Mutating an antibody against a bacterial alpha/beta fold hydrolase

The surface this antibody Fv covered was a largely polar one, running from a helix through a loop into a strand, with other helices alongside. It belongs to an alpha/beta fold hydrolase from an Actinomycetota bacterium. Every structure and outcome here came from a computational model, and nothing was measured at the bench.

The target, possibly one domain of the protein: MAELIRPSTVLPAERAINYSLEQLGMKKLWVSGWSFGSDLALKYARDKRVRGLILLSPPLRFSTEDDLAFWREDGRSITALIPEFDDYLKPDQAKQRFSQIPQIELIDIKDGKHLWVGEPFVHRVLSEIVRVVAPERLPLPHEI

The starting antibody: VH: EVQLQQSGPELVKPGASVKISCKASGYKFRINSINWMKQSPEKSLEWIGEINLRTGSTTDNQKFKAKATLTVDKSSSTAYMQLKSLTSEDSAVYYCARWAMQYWGQGTSVTVSS VL: DIVLTQSPASLAVSLGQRATISCRASESLLQNNYLYLQWYQQKPGQPPKVLIYAASRLHSGVPARFSGSGSGTDFSLNIHPVEEDDIAMYFCQQNKRSGPTFGGGTKLEIK

We will write H: and L: for heavy- and light-chain residues, numbered sequentially along each chain, and leave target residues unprefixed. Each variant was made from, and compared with, the best design so far, its parent.

1. Predicted binding after H:W99N improved. The CDR-H3 tryptophan had rested on Lys95 and Leu106, whereas asparagine lay against Ser99 and hydrogen-bonded to its backbone. The pose shifted, bringing H:Ile31 onto Ile104 and Leu106. A small amide may suit this backbone better than a bulky ring. This variant became the parent.

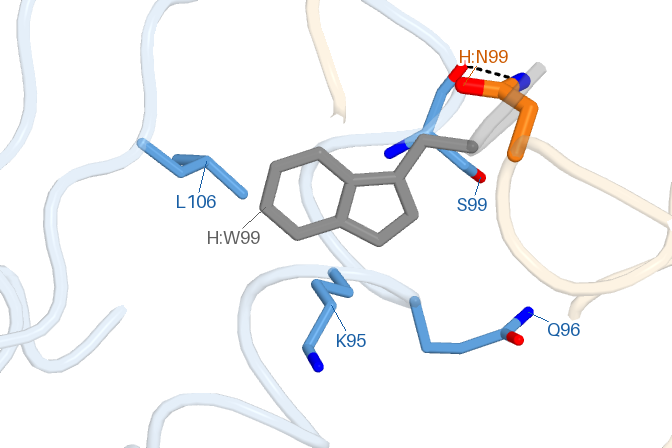
H:W99N near Lys95, Ser99 and Leu106, with the old side chain gray, the new one orange and the target blue. The close-ups each come from a single predicted structure, whose polar contacts are dashed; some don't hold up in repeat predictions, and the text doesn't count them.

2. With H:N99R and L:Y53F, modelled binding weakened. Arginine kept the Ser99 backbone bond but leaned on Pro102 instead, and the framework phenylalanine touched Gln100 as tyrosine had. H:Ile31 left Leu106. Perhaps the longer arginine disturbed the fit, although the missing hydroxyl could also have mattered.

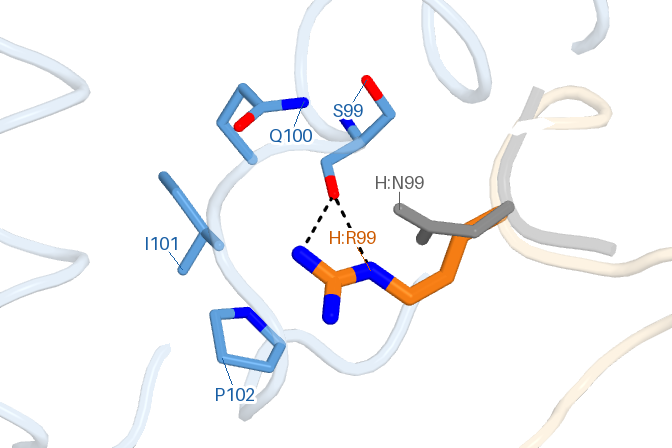
H:N99R beside Ser99 and Pro102.

3. When L:N32D and L:Y34W were present, the predicted hold loosened. In CDR-L1, aspartate gave up asparagine's contact with Arg61 and its bond to the Tyr88 backbone, consistent with losing a hydrogen-bond donor. Tryptophan kept Glu65 and Arg97 but lost tyrosine's bond to Gln96, and the pose moved.

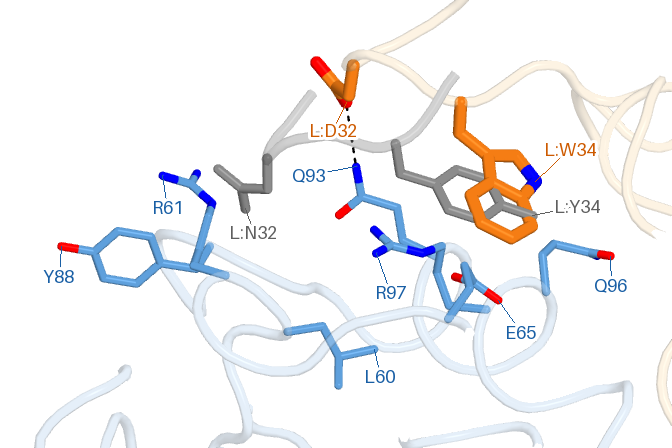
L:N32D and L:Y34W among Arg61, Glu65, Tyr88, Gln96 and Arg97.

4. Under L:Y34R, computed affinity went down sharply. Arginine formed a salt bridge with Glu65, but it abandoned Gln96 and put positive charge next to Arg97 as the pose shifted. Between opposite charges, a neutral ring was apparently the better neighbour.

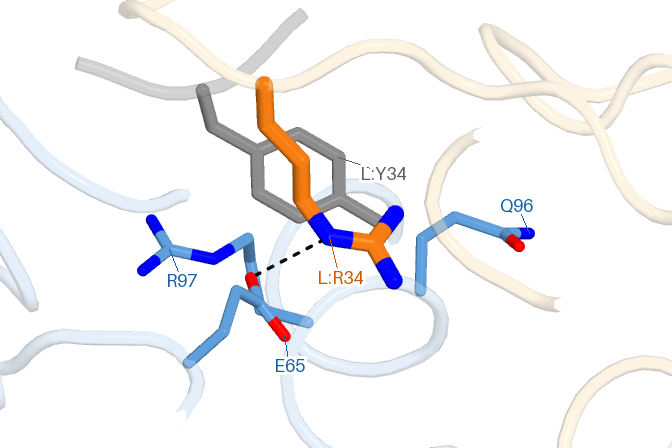
L:Y34R with Glu65, Gln96 and Arg97.

5. Predicted binding after L:Y36I was about the same, so the parent stayed. This CDR-L1 tyrosine had spanned Gln93, Gln96 and Arg97, while isoleucine reached only Gln96. In the altered pose H:Asn32 engaged Glu105 and Leu106, which may have compensated.

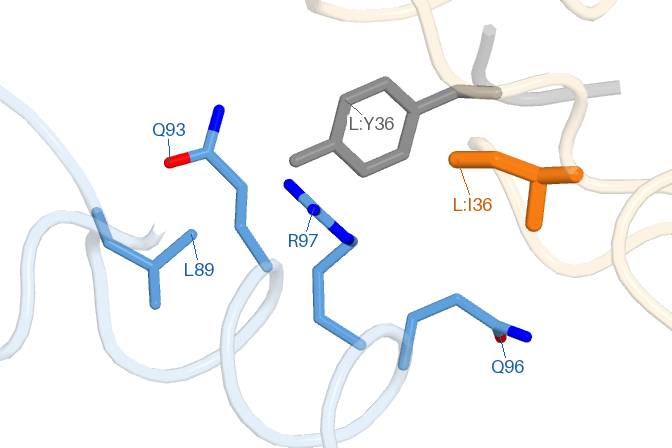
L:Y36I facing Gln93, Gln96 and Arg97.

6. With H:I31E, modelled binding weakened. The CDR-H1 isoleucine had nestled against Lys95, Ile104 and Leu106. Glutamate only grazed Leu106 and Ile107, and the antibody repositioned. A carboxylate was probably a poor substitute on this hydrophobic patch.

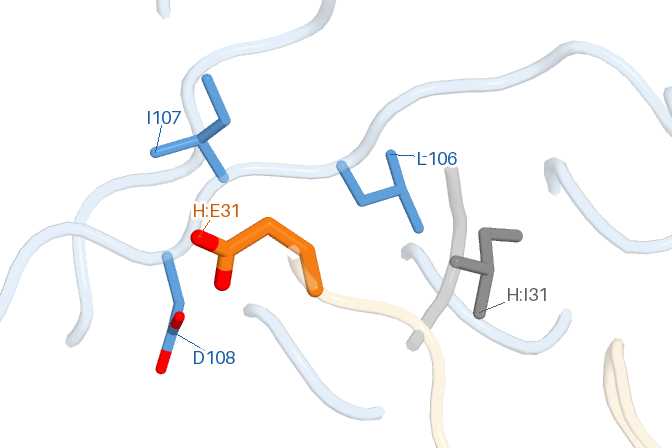
H:I31E near Leu106 and Ile107, with the old binder superimposed on the new pose.

7. Given H:I31S and H:S33R, the hold was expected to loosen. Serine hardly reached Ile104, again surrendering isoleucine's packing. Arginine, also in CDR-H1, paired with Asp108, but replaced a hydrogen bond to Lys95 with a like charge nearby. Either cost could have outweighed the salt bridge.

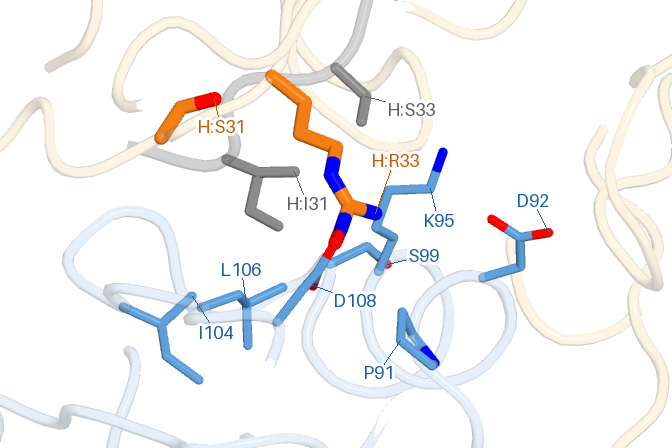
H:I31S and H:S33R around Lys95, Ile104, Leu106 and Asp108.

8. Under L:N32L and L:Y36N, computed affinity fell steeply. The old asparagine had met Arg61 and the Tyr88 backbone, and the tyrosine had covered Gln93, Gln96 and Arg97. The model could not place this variant reliably, so we have no new contacts to explain the loss.

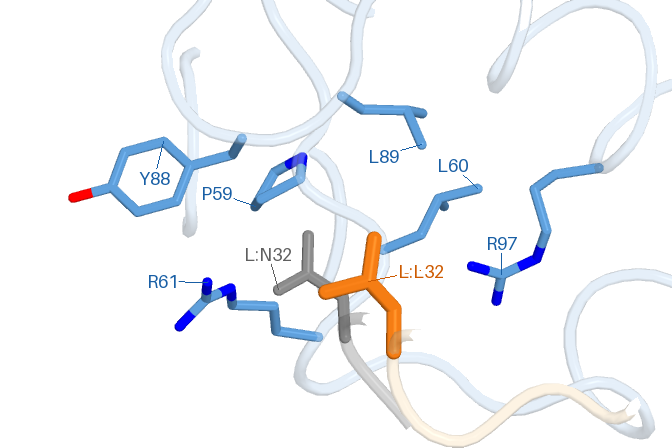
L:N32L in the vicinity of Arg61 and Tyr88.

9. Predicted binding after H:S33D and L:Y53W was essentially unchanged, and neither was kept. Aspartate lay against Lys95 without serine's hydrogen bond or a salt bridge, despite the complementary charge. Tryptophan simply took over tyrosine's contact with Gln100. Two light-chain bonds to Gln96 disappeared with no evident net cost.

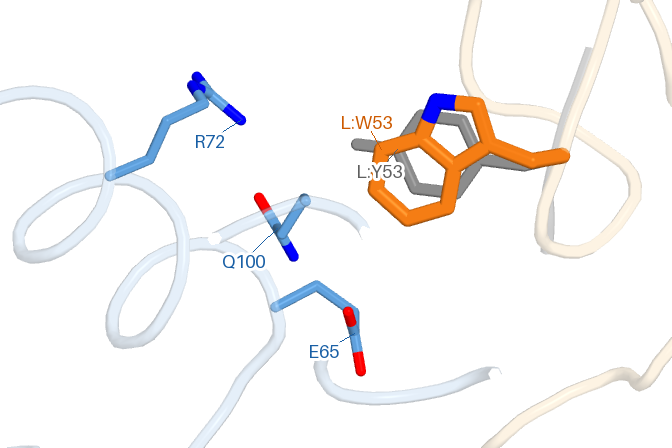
L:Y53W near Arg72 and Gln100.

10. With H:Q102F and L:N95G, modelled binding improved. In CDR-H3, phenylalanine traded hydrogen bonds to Ser99 and Gln100 for packing against both. In CDR-L3, glycine dropped a bond to Gln96. The pose shifted, H:Ile31 left its patch, and H:Asn32 bonded to the Leu106 backbone. The ring's broad face or the room freed by glycine may have helped, and both passed into the new parent.

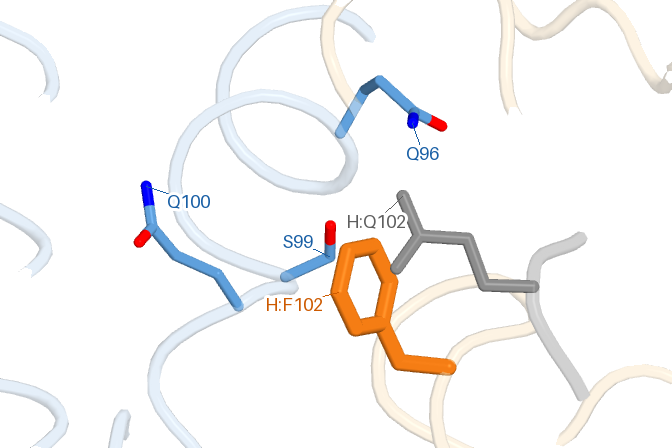
H:Q102F beside Ser99 and Gln100.

11. Once H:F29L and H:S33F were present, the predicted hold tightened. Leucine preserved the CDR-H1 contact with Gln103. H:Ser33 had no consistent partner in this parent, but phenylalanine reached Lys95, Leu106 and Asp108. A ring can cover both a leucine and lysine's hydrocarbon stem, a plausible source of the gain, though neither mutation was tested alone. Both were carried forward.

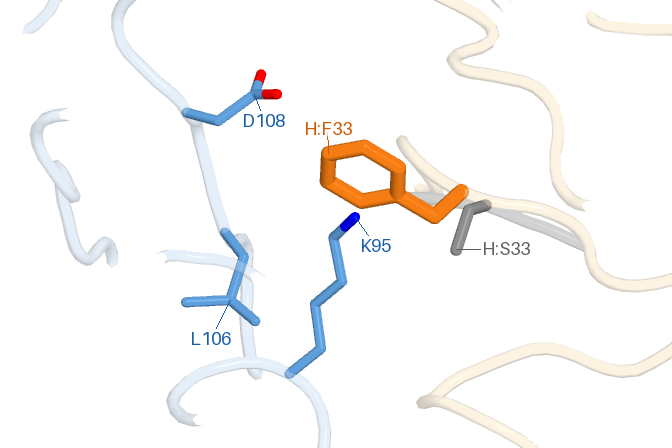
H:S33F among Lys95, Leu106 and Asp108.

12. Under H:Y103L and L:Y34T, computed affinity dropped a long way. Leucine lost the CDR-H3 tyrosine's contact with Pro102, while threonine hydrogen-bonded to Arg97 but no longer reached Glu65. H:Asn99 also lost its bonds to the Ser99 and Ile101 backbones. Removing two rings may have undermined the grip on that loop.

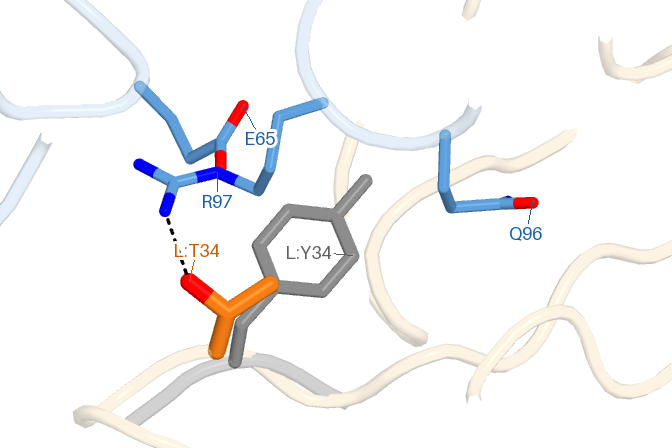
L:Y34T with Glu65 and Arg97.

13. Predicted binding after L:Y36F and L:S60A held level, leaving the parent in place. Phenylalanine retained tyrosine's packing on Gln93, Gln96 and Arg97, while alanine in CDR-L2 lost serine's bond to Glu73. Neither hydroxyl seemed essential.

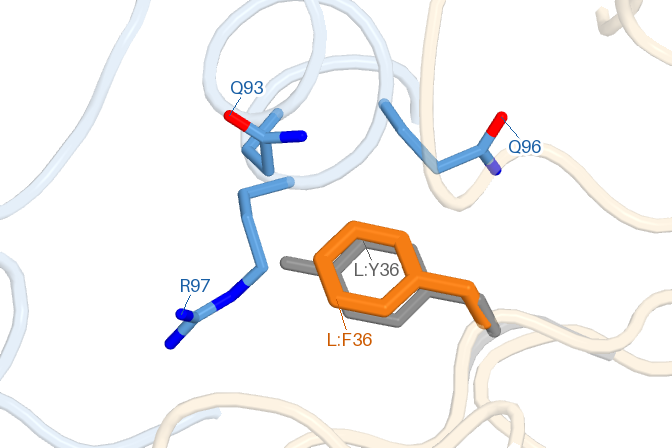
L:Y36F facing Gln93, Gln96 and Arg97.

14. With H:F33I and L:N32L, modelled binding weakened. Isoleucine only brushed Lys95 and let go of Leu106 and Asp108, and H:Asn52 lost its bond to Asp108. Leucine settled on Tyr88, which asparagine had scarcely reached in this parent. Hydrophobicity without the ring's reach was probably insufficient at heavy position 33.

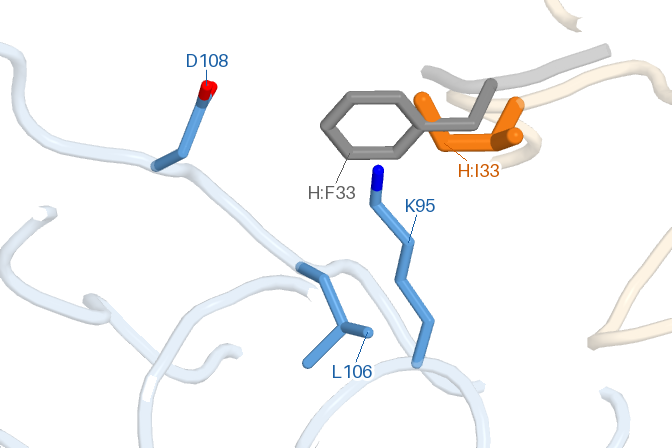
H:F33I near Lys95, Leu106 and Asp108.

15. Given L:N32Q and L:Q38H, the hold was expected to stay much the same, and the parent remained. The longer glutamine bonded to the Tyr88 backbone, and histidine, also in CDR-L1, maintained the bond to Gln96. An extra hydrogen bond brought no clear benefit.

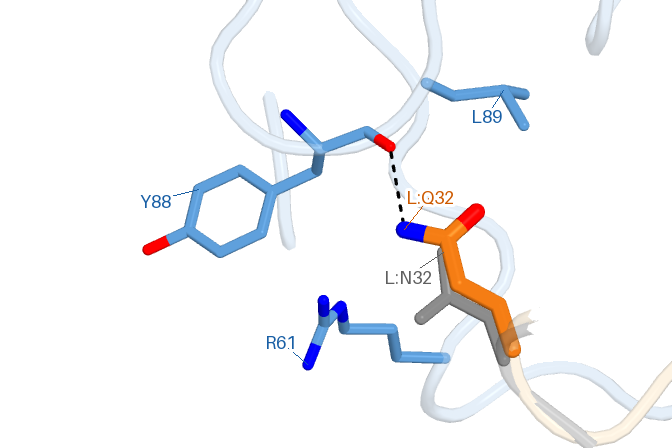
L:N32Q near Arg61 and Tyr88.

16. Under H:F33E and H:N52D, computed affinity went down heavily. Glutamate kept only Lys95 of the ring's partners. In CDR-H2, aspartate turned a hydrogen bond with Asp108 into a meeting of negative charges. Lost packing and repulsion may well have added up.

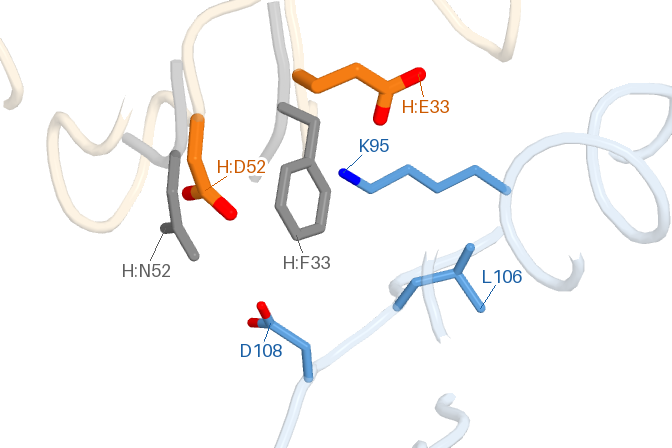
H:F33E and H:N52D around Lys95, Leu106 and Asp108.

17. Predicted binding after H:R98Y showed no real change, so it was not adopted. The CDR-H3 arginine had bonded to the Pro102 backbone, whereas tyrosine made only glancing contact. That bond apparently contributed little.

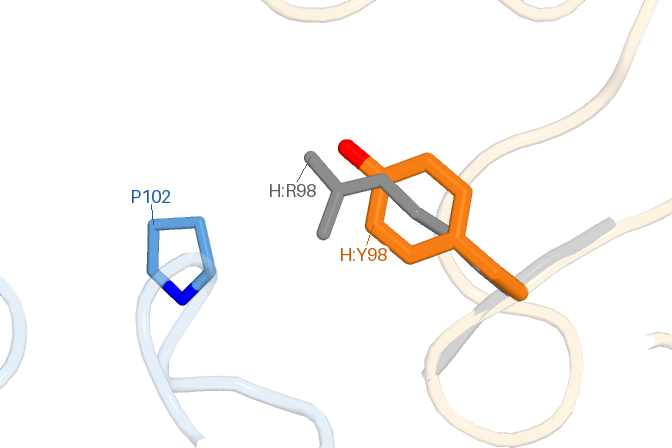
H:R98Y beside Pro102.

The best design was therefore variant 11, carrying H:F29L, H:S33F, H:W99N, H:Q102F and L:N95G. Its predicted binding was far better than the starting antibody's, with moderate confidence in the modelled interface.

Its sequence: VH: EVQLQQSGPELVKPGASVKISCKASGYKLRINFINWMKQSPEKSLEWIGEINLRTGSTTDNQKFKAKATLTVDKSSSTAYMQLKSLTSEDSAVYYCARNAMFYWGQGTSVTVSS VL: DIVLTQSPASLAVSLGQRATISCRASESLLQNNYLYLQWYQQKPGQPPKVLIYAASRLHSGVPARFSGSGSGTDFSLNIHPVEEDDIAMYFCQQGKRSGPTFGGGTKLEIK

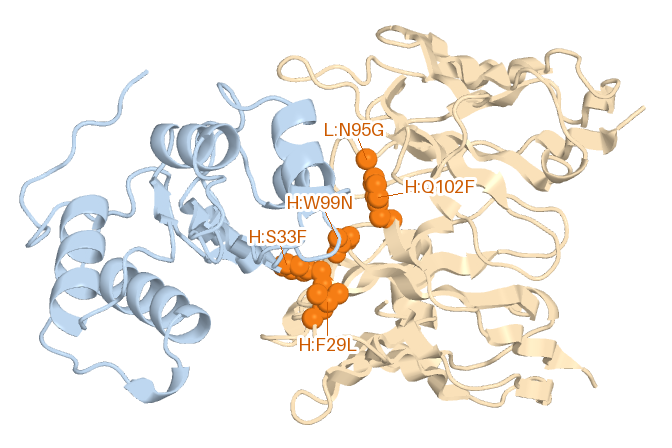
The final complex, with the target pale blue, the antibody pale orange and the mutated side chains as orange spheres.

So what did this target want? The predictions favored a small amide at H:99, bonding to the backbone of Ser99 and Ile101. They also favored designs with aromatic rings at H:33 over Lys95 and Leu106, at H:102 and H:103 along Ser99 to Pro102, and a tyrosine at L:34 across Glu65 and Arg97. Neutral H:Asn52 appeared to suit Asp108. Much of that evidence came from paired mutations, so individual credit remained uncertain. L:36 tolerated other hydrophobic side chains, and H:98 could spare its hydrogen bond.

The predictions argued against making H:31 polar while it lay on Ile104 and Leu106, and against putting like charges beside Arg97, Lys95 or Asp108. Where opposite charges sat close together, a new salt bridge did not rescue the design, and neutral side chains that covered the surface fared better.